The target is a putative thioesterase from Sphingomonadales, and the sequence used here may be just one domain of the protein. Its binding site consists mostly of loops, with aromatic and proline side chains lying among polar and charged ones. The binder is a helical minibinder of 83 residues.

Target sequence: MAKPESWRLSPAAYRFVTSIDTRFQDIDTMGHINNVAISGIFETARIRFHHHLGRHPQEQGVRWLVANVNLNFVEEAHFPYPFEVHCAIGHIGRTSWTISSAGFQKGVCVATADTTVVTHGSEGRRAIDETLRAAMERNFIIRPD

Starting binder sequence: MSERELFMYLQAIIYVDYLIDRGYSKEEIKEKLRKEMPGLSSNAVEAIIEVAKTGNFEALKEVPPEDIEILKRLVKEFKRKNQ

Modelled complex:
Amino acid sequence: MAKPESWRLSPAAYRFVTSIDTRFQDIDTMGHINNVAISGIFETARIRFHHHLGRHPQEQGVRWLVANVNLNFVEEAHFPYPFEVHCAIGHIGRTSWTISSAGFQKGVCVATADTTVVTHGSEGRRAIDETLRAAMERNFIIRPD
Amino acid sequence: MSERELFMYLQAIIYVDYLIDRGYSKEEIKEKLRKEMPGLSSNAVEAIIEVAKTGNFEALKEVPPEDIEILKRLVKEFKRKNQ
Repeated sequence: MAKPESWRLSPAAYRFVTSIDTRFQDIDTMGHINNVAISGIFETARIRFHHHLGRHPQEQGVRWLVANVNLNFVEEAHFPYPFEVHCAIGHIGRTSWTISSAGFQKGVCVATADTTVVTHGSEGRRAIDETLRAAMERNFIIRPD
Repeated sequence: MSERELFMYLQAIIYVDYLIDRGYSKEEIKEKLRKEMPGLSSNAVEAIIEVAKTGNFEALKEVPPEDIEILKRLVKEFKRKNQ
């Protein structure tokens, strides 16, 4: 498969990292970590990244919903090496944001993800609160010139 | 032995090698290996640890000689690609 742009495959582009163990049970019939397990690893990383940004207010009727996940599988992944998953904010909209992520094993990028999250209130889409927006801005992806 | 059993031995050897490299004790390695691969007998666990520590594939007494040669090749290839 064609790789994402090279700067997306560098830890230096990102603001947050977390280590997630692989499991023997996640090996597919081809001897590699299966794509569903990799998707779950990225989901765990997103959850940890959101905690890093700060939990959103405990307002009634306000929810964060994943609207899209775009995964690119760059290299095969193996047990028993952990995933080092890097995350940053790739885009901030009025009612949505994108989390850009890259997963590494032993210093090699094995996958990237771009996940769009939307806020919803009782009357539909809802603007990102100012505290969360400020945290997102501090954690924005580092693009090359 | 079956292809699946052979693959399990490959992955177990690689896992133990990884754990040794991280500095885990023998008792910690046994615990972790049993958790990840609960179908392995105590004798298989001991033999796998011996293989990872010393390279002595003859410790795998339950594995036929022709499968030992295949397993040696698989371990070597995996390490060349991933370590």

All structures here are computed, and every rise, fall or lack of change in affinity is a prediction, not a measurement.

On the target, one part of the site runs from R23 through the helical residue F24 to I27 and G31. Another comprises the loop from H78 to P82, along with K106. The binder's first helix lies across both, with F7 and Q11 on the first part and Y15 and Y18 on the second. Binder E36, in helix 2, meets target R23, F24 and F79, and the adjacent loop residue M37 rests on target F24. At the binder's far end, F78, N82 and Q83 meet the region around target H78 and Y81. Each variant is compared with the parent sequence, meaning the best design so far, which at first is the starting binder.

With the replacement E36M, in helix 2, predicted affinity decreases. The glutamate forms a salt bridge with target R23 and a hydrogen bond to the backbone of target F24. Methionine lies against R23, F24 and F79 but makes neither polar bond. Elsewhere, binder I14 and Y18 pick up contacts with target P80 and P82, respectively, yet the added packing apparently cannot make up for the loss.

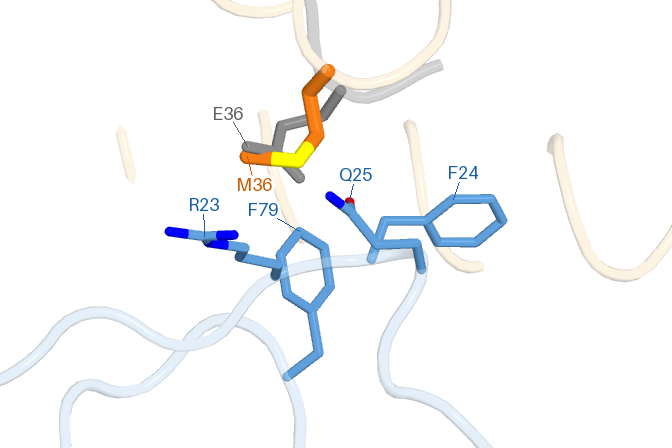
E36M beside target R23, F24 and F79, with the old side chain in gray, the new one in orange and target residues in blue. Here and below, any dashes link polar atoms that lie close in one sampled model; the text goes by what most predictions agree on, which may be fewer bonds.

Q11E, in helix 1, brings a large decrease in predicted affinity. The glutamine sits against target F24 and I27, whereas the glutamate variant cannot be placed on the target with confidence. The two side chains are nearly the same shape, so the likely problem is the cost of burying a negative charge against nonpolar groups.

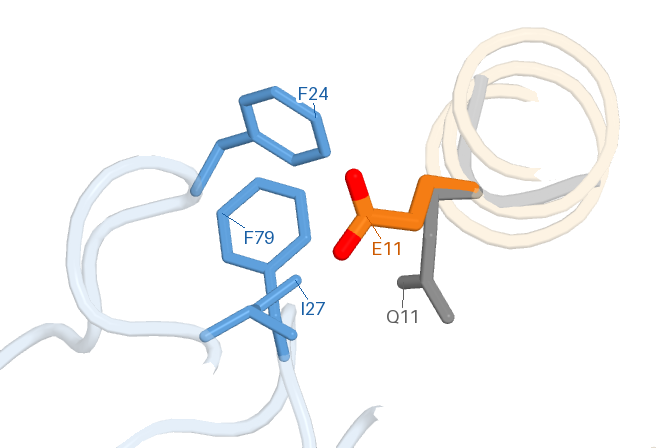
Q11E near target F24, I27 and F79, with the variant laid onto the earlier design's pose.

The variant Y18D/F78L changes helices 1 and 4 together, and predicted affinity decreases sharply. In the parent sequence, binder Y18 lies against target P80 and Y81, and binder F78 against target H78 and Y81. With both rings gone, no reliable complex emerges. This variant alone cannot tell us how much each replacement matters.

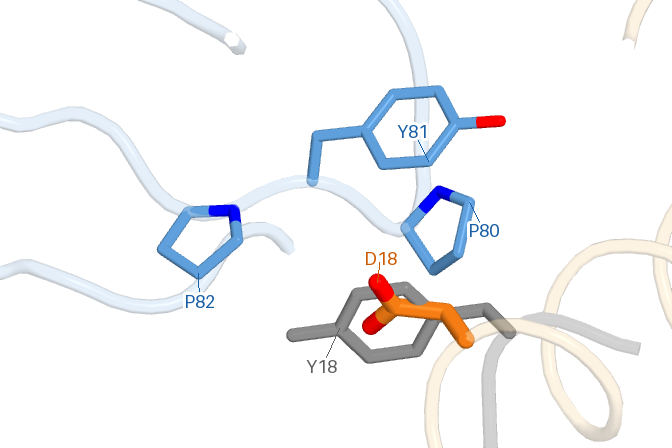
Position 18 in the Y18D variant, with target P80, Y81 and P82.

Predicted affinity also decreases with Y18H. Histidine keeps the contact with target P80 but loses Y81, while binder I14 gains P80 and binder E36 packs against target F24. Aromatic faces pair well with proline rings, and the smaller, more polar imidazole probably covers this proline and tyrosine patch less fully than tyrosine does.

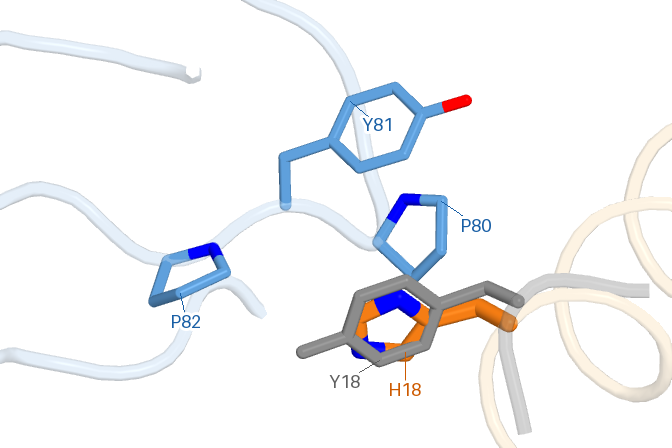
Y18H next to target P80, Y81 and P82.

F7I, near the start of helix 1, leaves predicted affinity essentially unchanged. The phenylalanine rests on target I27 and G31, while isoleucine only grazes T29. The neighbouring binder residue M8 now packs against target F24, which may offset the loss. The ring seems dispensable, but the variant offers no advantage and is not kept.

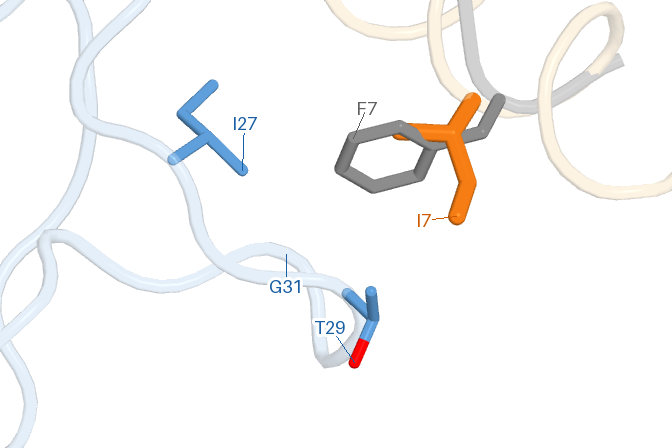
F7I with target I27, T29 and G31.

With F7L, predicted affinity increases. Leucine touches target I27 and G31 just as phenylalanine does, so the contacts alone do not explain the gain. It branches farther from the backbone than isoleucine and suits a helix well, which may let it settle against this loop more comfortably than either alternative. F7L joins the parent sequence.

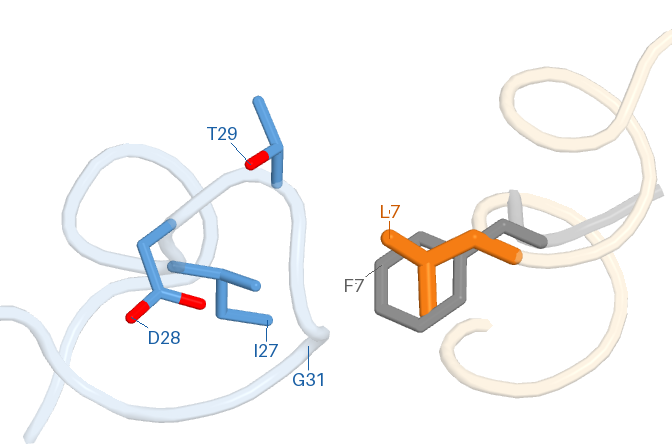
F7L alongside target I27, D28, T29 and G31.

The replacement E36A decreases predicted affinity greatly, and the binder no longer takes up a well-defined position on the target. Alanine is too short to supply the salt bridge to target R23, the hydrogen bond to the F24 backbone or the glutamate's packing on F79. Methionine at least preserves packing, which may be why its penalty is smaller.

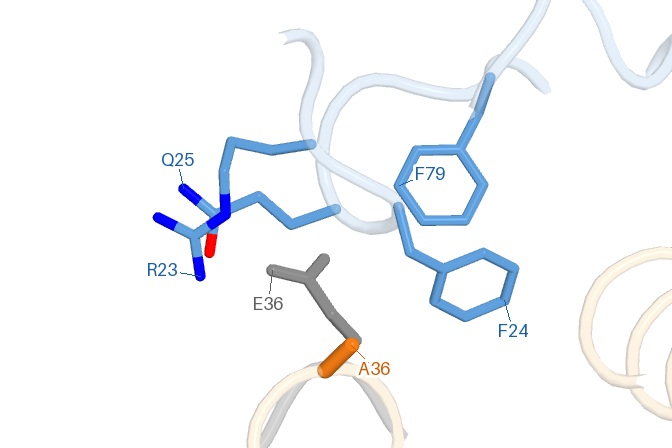
E36A near target R23, F24 and F79, with the variant laid onto the earlier design's pose.

For F78L on its own, predicted affinity decreases steeply. The binder's phenylalanine in helix 4 lies against target H78 and Y81, but leucine keeps no consistent contact with the target. Hydrophobicity is evidently not enough, and the reach and flat face of a ring seem to be needed. This replacement could by itself account for much of the loss with Y18D/F78L.

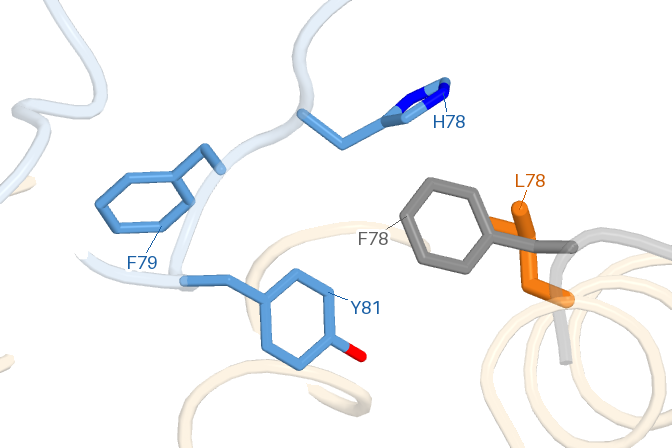
Binder F78L with target H78, F79 and Y81.

K35Y/E36Y puts adjacent tyrosines into helix 2, and a large decrease in predicted affinity follows. The modelled complex is too uncertain for its contacts to be read. Binder K35 has no steady partner on the target, whereas E36 makes polar bonds to R23 and F24. Suspicion therefore falls on position 36, though the two effects are not separated.

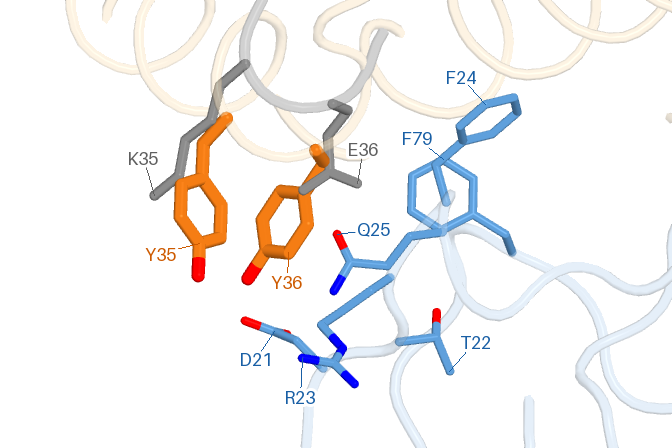
K35Y/E36Y beside the target stretch from D21 to Q25, and F79.

When helix 1 carries M8N, predicted affinity decreases. Methionine packs against target F24 in the parent sequence, and asparagine only brushes it. A short polar amide is probably a poor substitute for a long, flexible nonpolar chain against a phenyl ring.

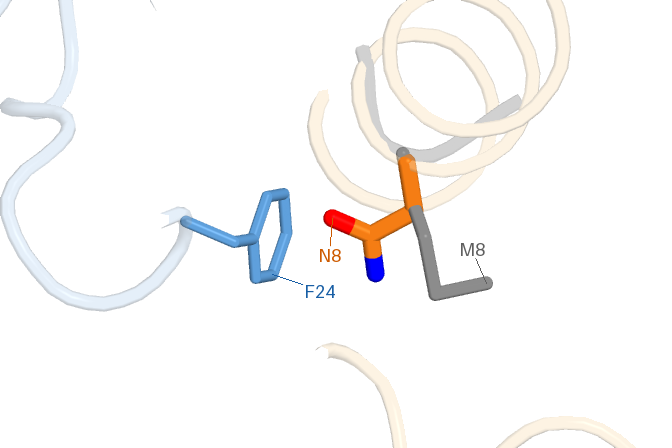
M8N next to target F24.

Y18L produces a large decrease in predicted affinity. Like histidine, leucine holds on to target P80 and loses Y81. The backbone hydrogen bond between binder N82 and target K106 also disappears, so the effect extends to helix 4. The penalty is heavier than with histidine, which suggests that a flat ring matters more here than nonpolar character alone.

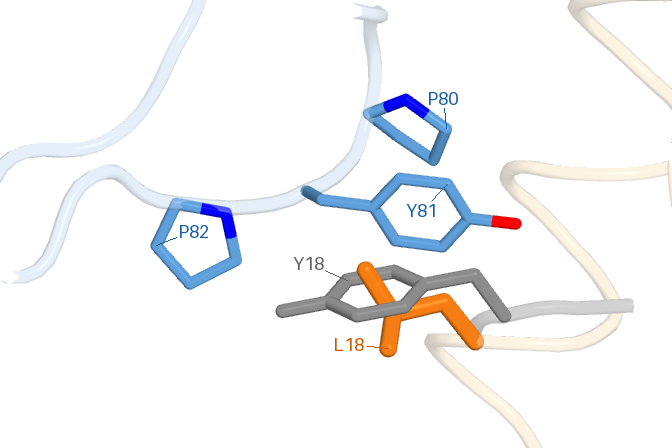
Y18L with target P80, Y81 and P82.

Under M8Y, predicted affinity decreases markedly. Tyrosine contacts target F24, as methionine does, so the contacts offer no clear explanation. Taken with the asparagine result, this hints that position 8 needs a side chain both long and pliable, and that a rigid ring with a polar tip fits badly.

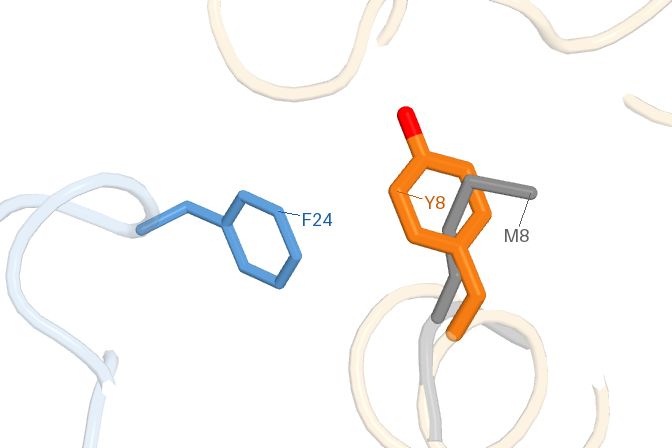
M8Y beside target F24.

The variant Y18N/F78S decreases predicted affinity by a wide margin and yields no trustworthy binding arrangement. Small polar side chains replace the rings that cover target H78, P80 and Y81. Their separate contributions are unknown, but the result agrees with the losses seen when either ring alone becomes leucine.

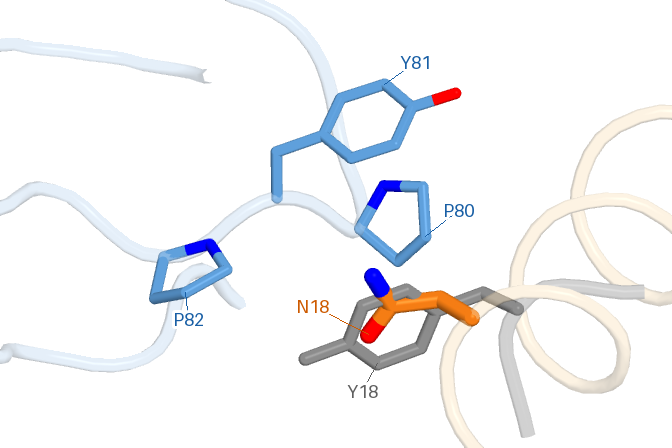
Position 18 in the Y18N variant, with target P80, Y81 and P82.

K35E reverses a charge in helix 2, and predicted affinity increases. Neither lysine nor glutamate makes a lasting contact with the target, so no direct interaction explains this. One possibility is that a more negative surface is favorable near the positive target R23, since charges act at a distance. The parent sequence now carries F7L/K35E.

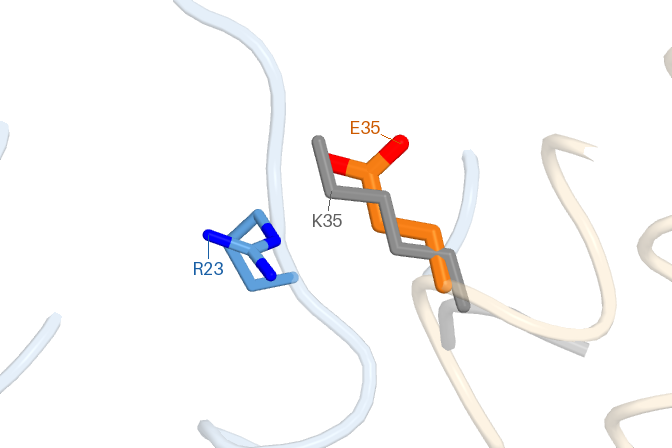
K35E shown with target R23.

With E36Q, predicted affinity stays about level. Glutamine gives up the salt bridge and packing with target R23, but retains the hydrogen bond to the F24 backbone and the contact with F79. Methionine lacks that hydrogen bond and fares worse, so the bond appears to matter more than the charge. The comparison is imperfect, because only the glutamine variant has E35 next door. The parent sequence keeps E36.

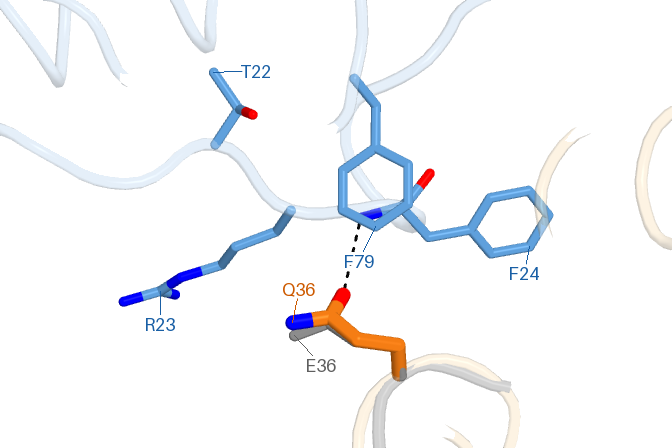
E36Q among target T22, R23, F24 and F79.

For Q11F/N82H, in helices 1 and 4, predicted affinity increases. Phenylalanine keeps the glutamine's contacts with target F24 and I27 and extends to G31 and F79, bridging the two parts of the site. At binder position 82, histidine still packs on target H78 and keeps the backbone hydrogen bond to K106, but loses the asparagine's hydrogen bond to H78 and its contact with Y81. The broader nonpolar packing at position 11 is a plausible source of the gain, though neither replacement is tested alone. Both enter the parent sequence.

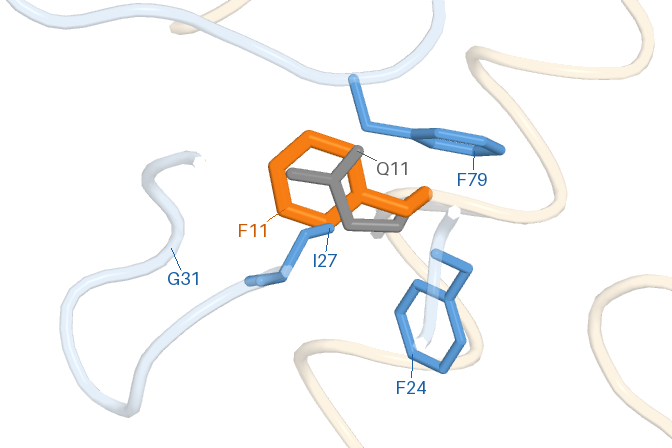
Position 11 in the Q11F variant, with target F24, I27, G31 and F79.

Y18W makes no appreciable difference to predicted affinity. Tryptophan preserves the contacts with target P80 and Y81 and also reaches P82. This supports the idea that position 18 needs a ring large enough to span P80 and Y81, with no evident reward for going further. Y18 remains in the parent sequence.

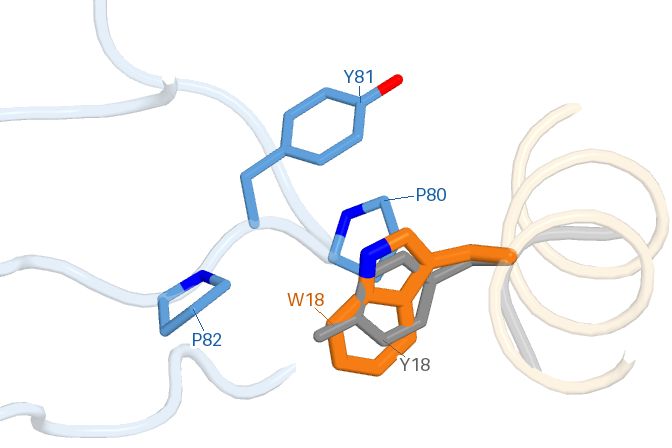
Y18W against target P80, Y81 and P82.

With F11Y/E36R, predicted affinity decreases strongly, and the binder's placement becomes uncertain. Tyrosine adds a hydroxyl where phenylalanine lies among the nonpolar target residues F24, I27, G31 and F79. Arginine puts a positive charge where glutamate pairs with target R23, and its side chain cannot accept a hydrogen bond as glutamate does. Either replacement could be responsible, or both.

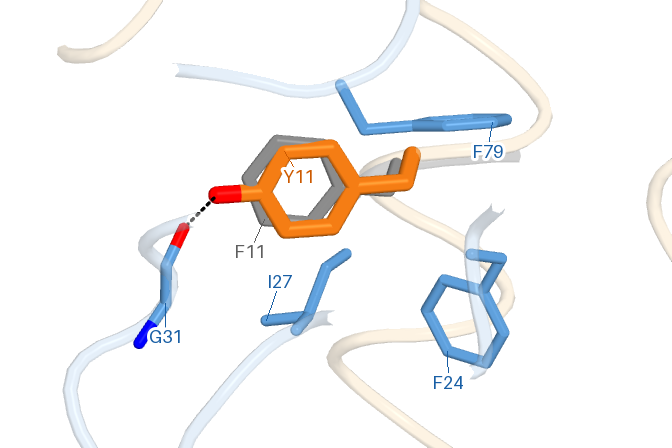
Position 11 in the F11Y variant, with target F24, I27, G31 and F79.

The best design overall is F7L/Q11F/K35E/N82H. Its predicted affinity is far higher than that of the starting binder, and its interface is modelled with confidence.

Final binder sequence: MSERELLMYLFAIIYVDYLIDRGYSKEEIKEKLREEMPGLSSNAVEAIIEVAKTGNFEALKEVPPEDIEILKRLVKEFKRKHQ

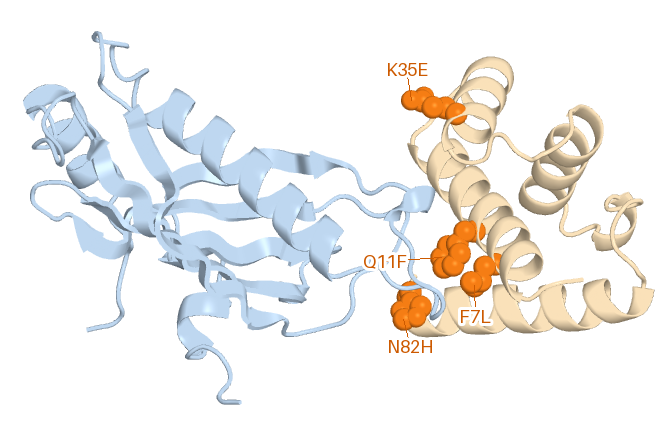
The final complex, with the target in pale blue, the binder in pale orange and side chains that differ from the start as orange spheres.

The predictions favor a binder that lays nonpolar side chains across target F24, I27, G31 and F79. In helix 1, this means leucine at position 7, which in the final model rests on G31, flexible methionine at 8, and phenylalanine at 11, whose benefit is seen only together with H82. Binder I14, Y15 and M37 extend this surface over target P80, F79 and F24, although they are never varied.

Around target H78, P80 and Y81, the predictions favor aromatic rings: tyrosine or tryptophan at binder position 18, and phenylalanine at 78. Binder position 82 keeps a backbone hydrogen bond to target K106 with either asparagine or histidine. Position 36 does best with glutamate or glutamine, both able to hydrogen bond to the backbone of target F24, and glutamate is preferred to lysine at 35 despite making no steady contact.

The choices to avoid, on these predictions, are a negative charge at position 11, asparagine or tyrosine at 8, smaller or non-aromatic side chains at 18 and 78, and any side chain at 36 that gives up the hydrogen bond to the target backbone.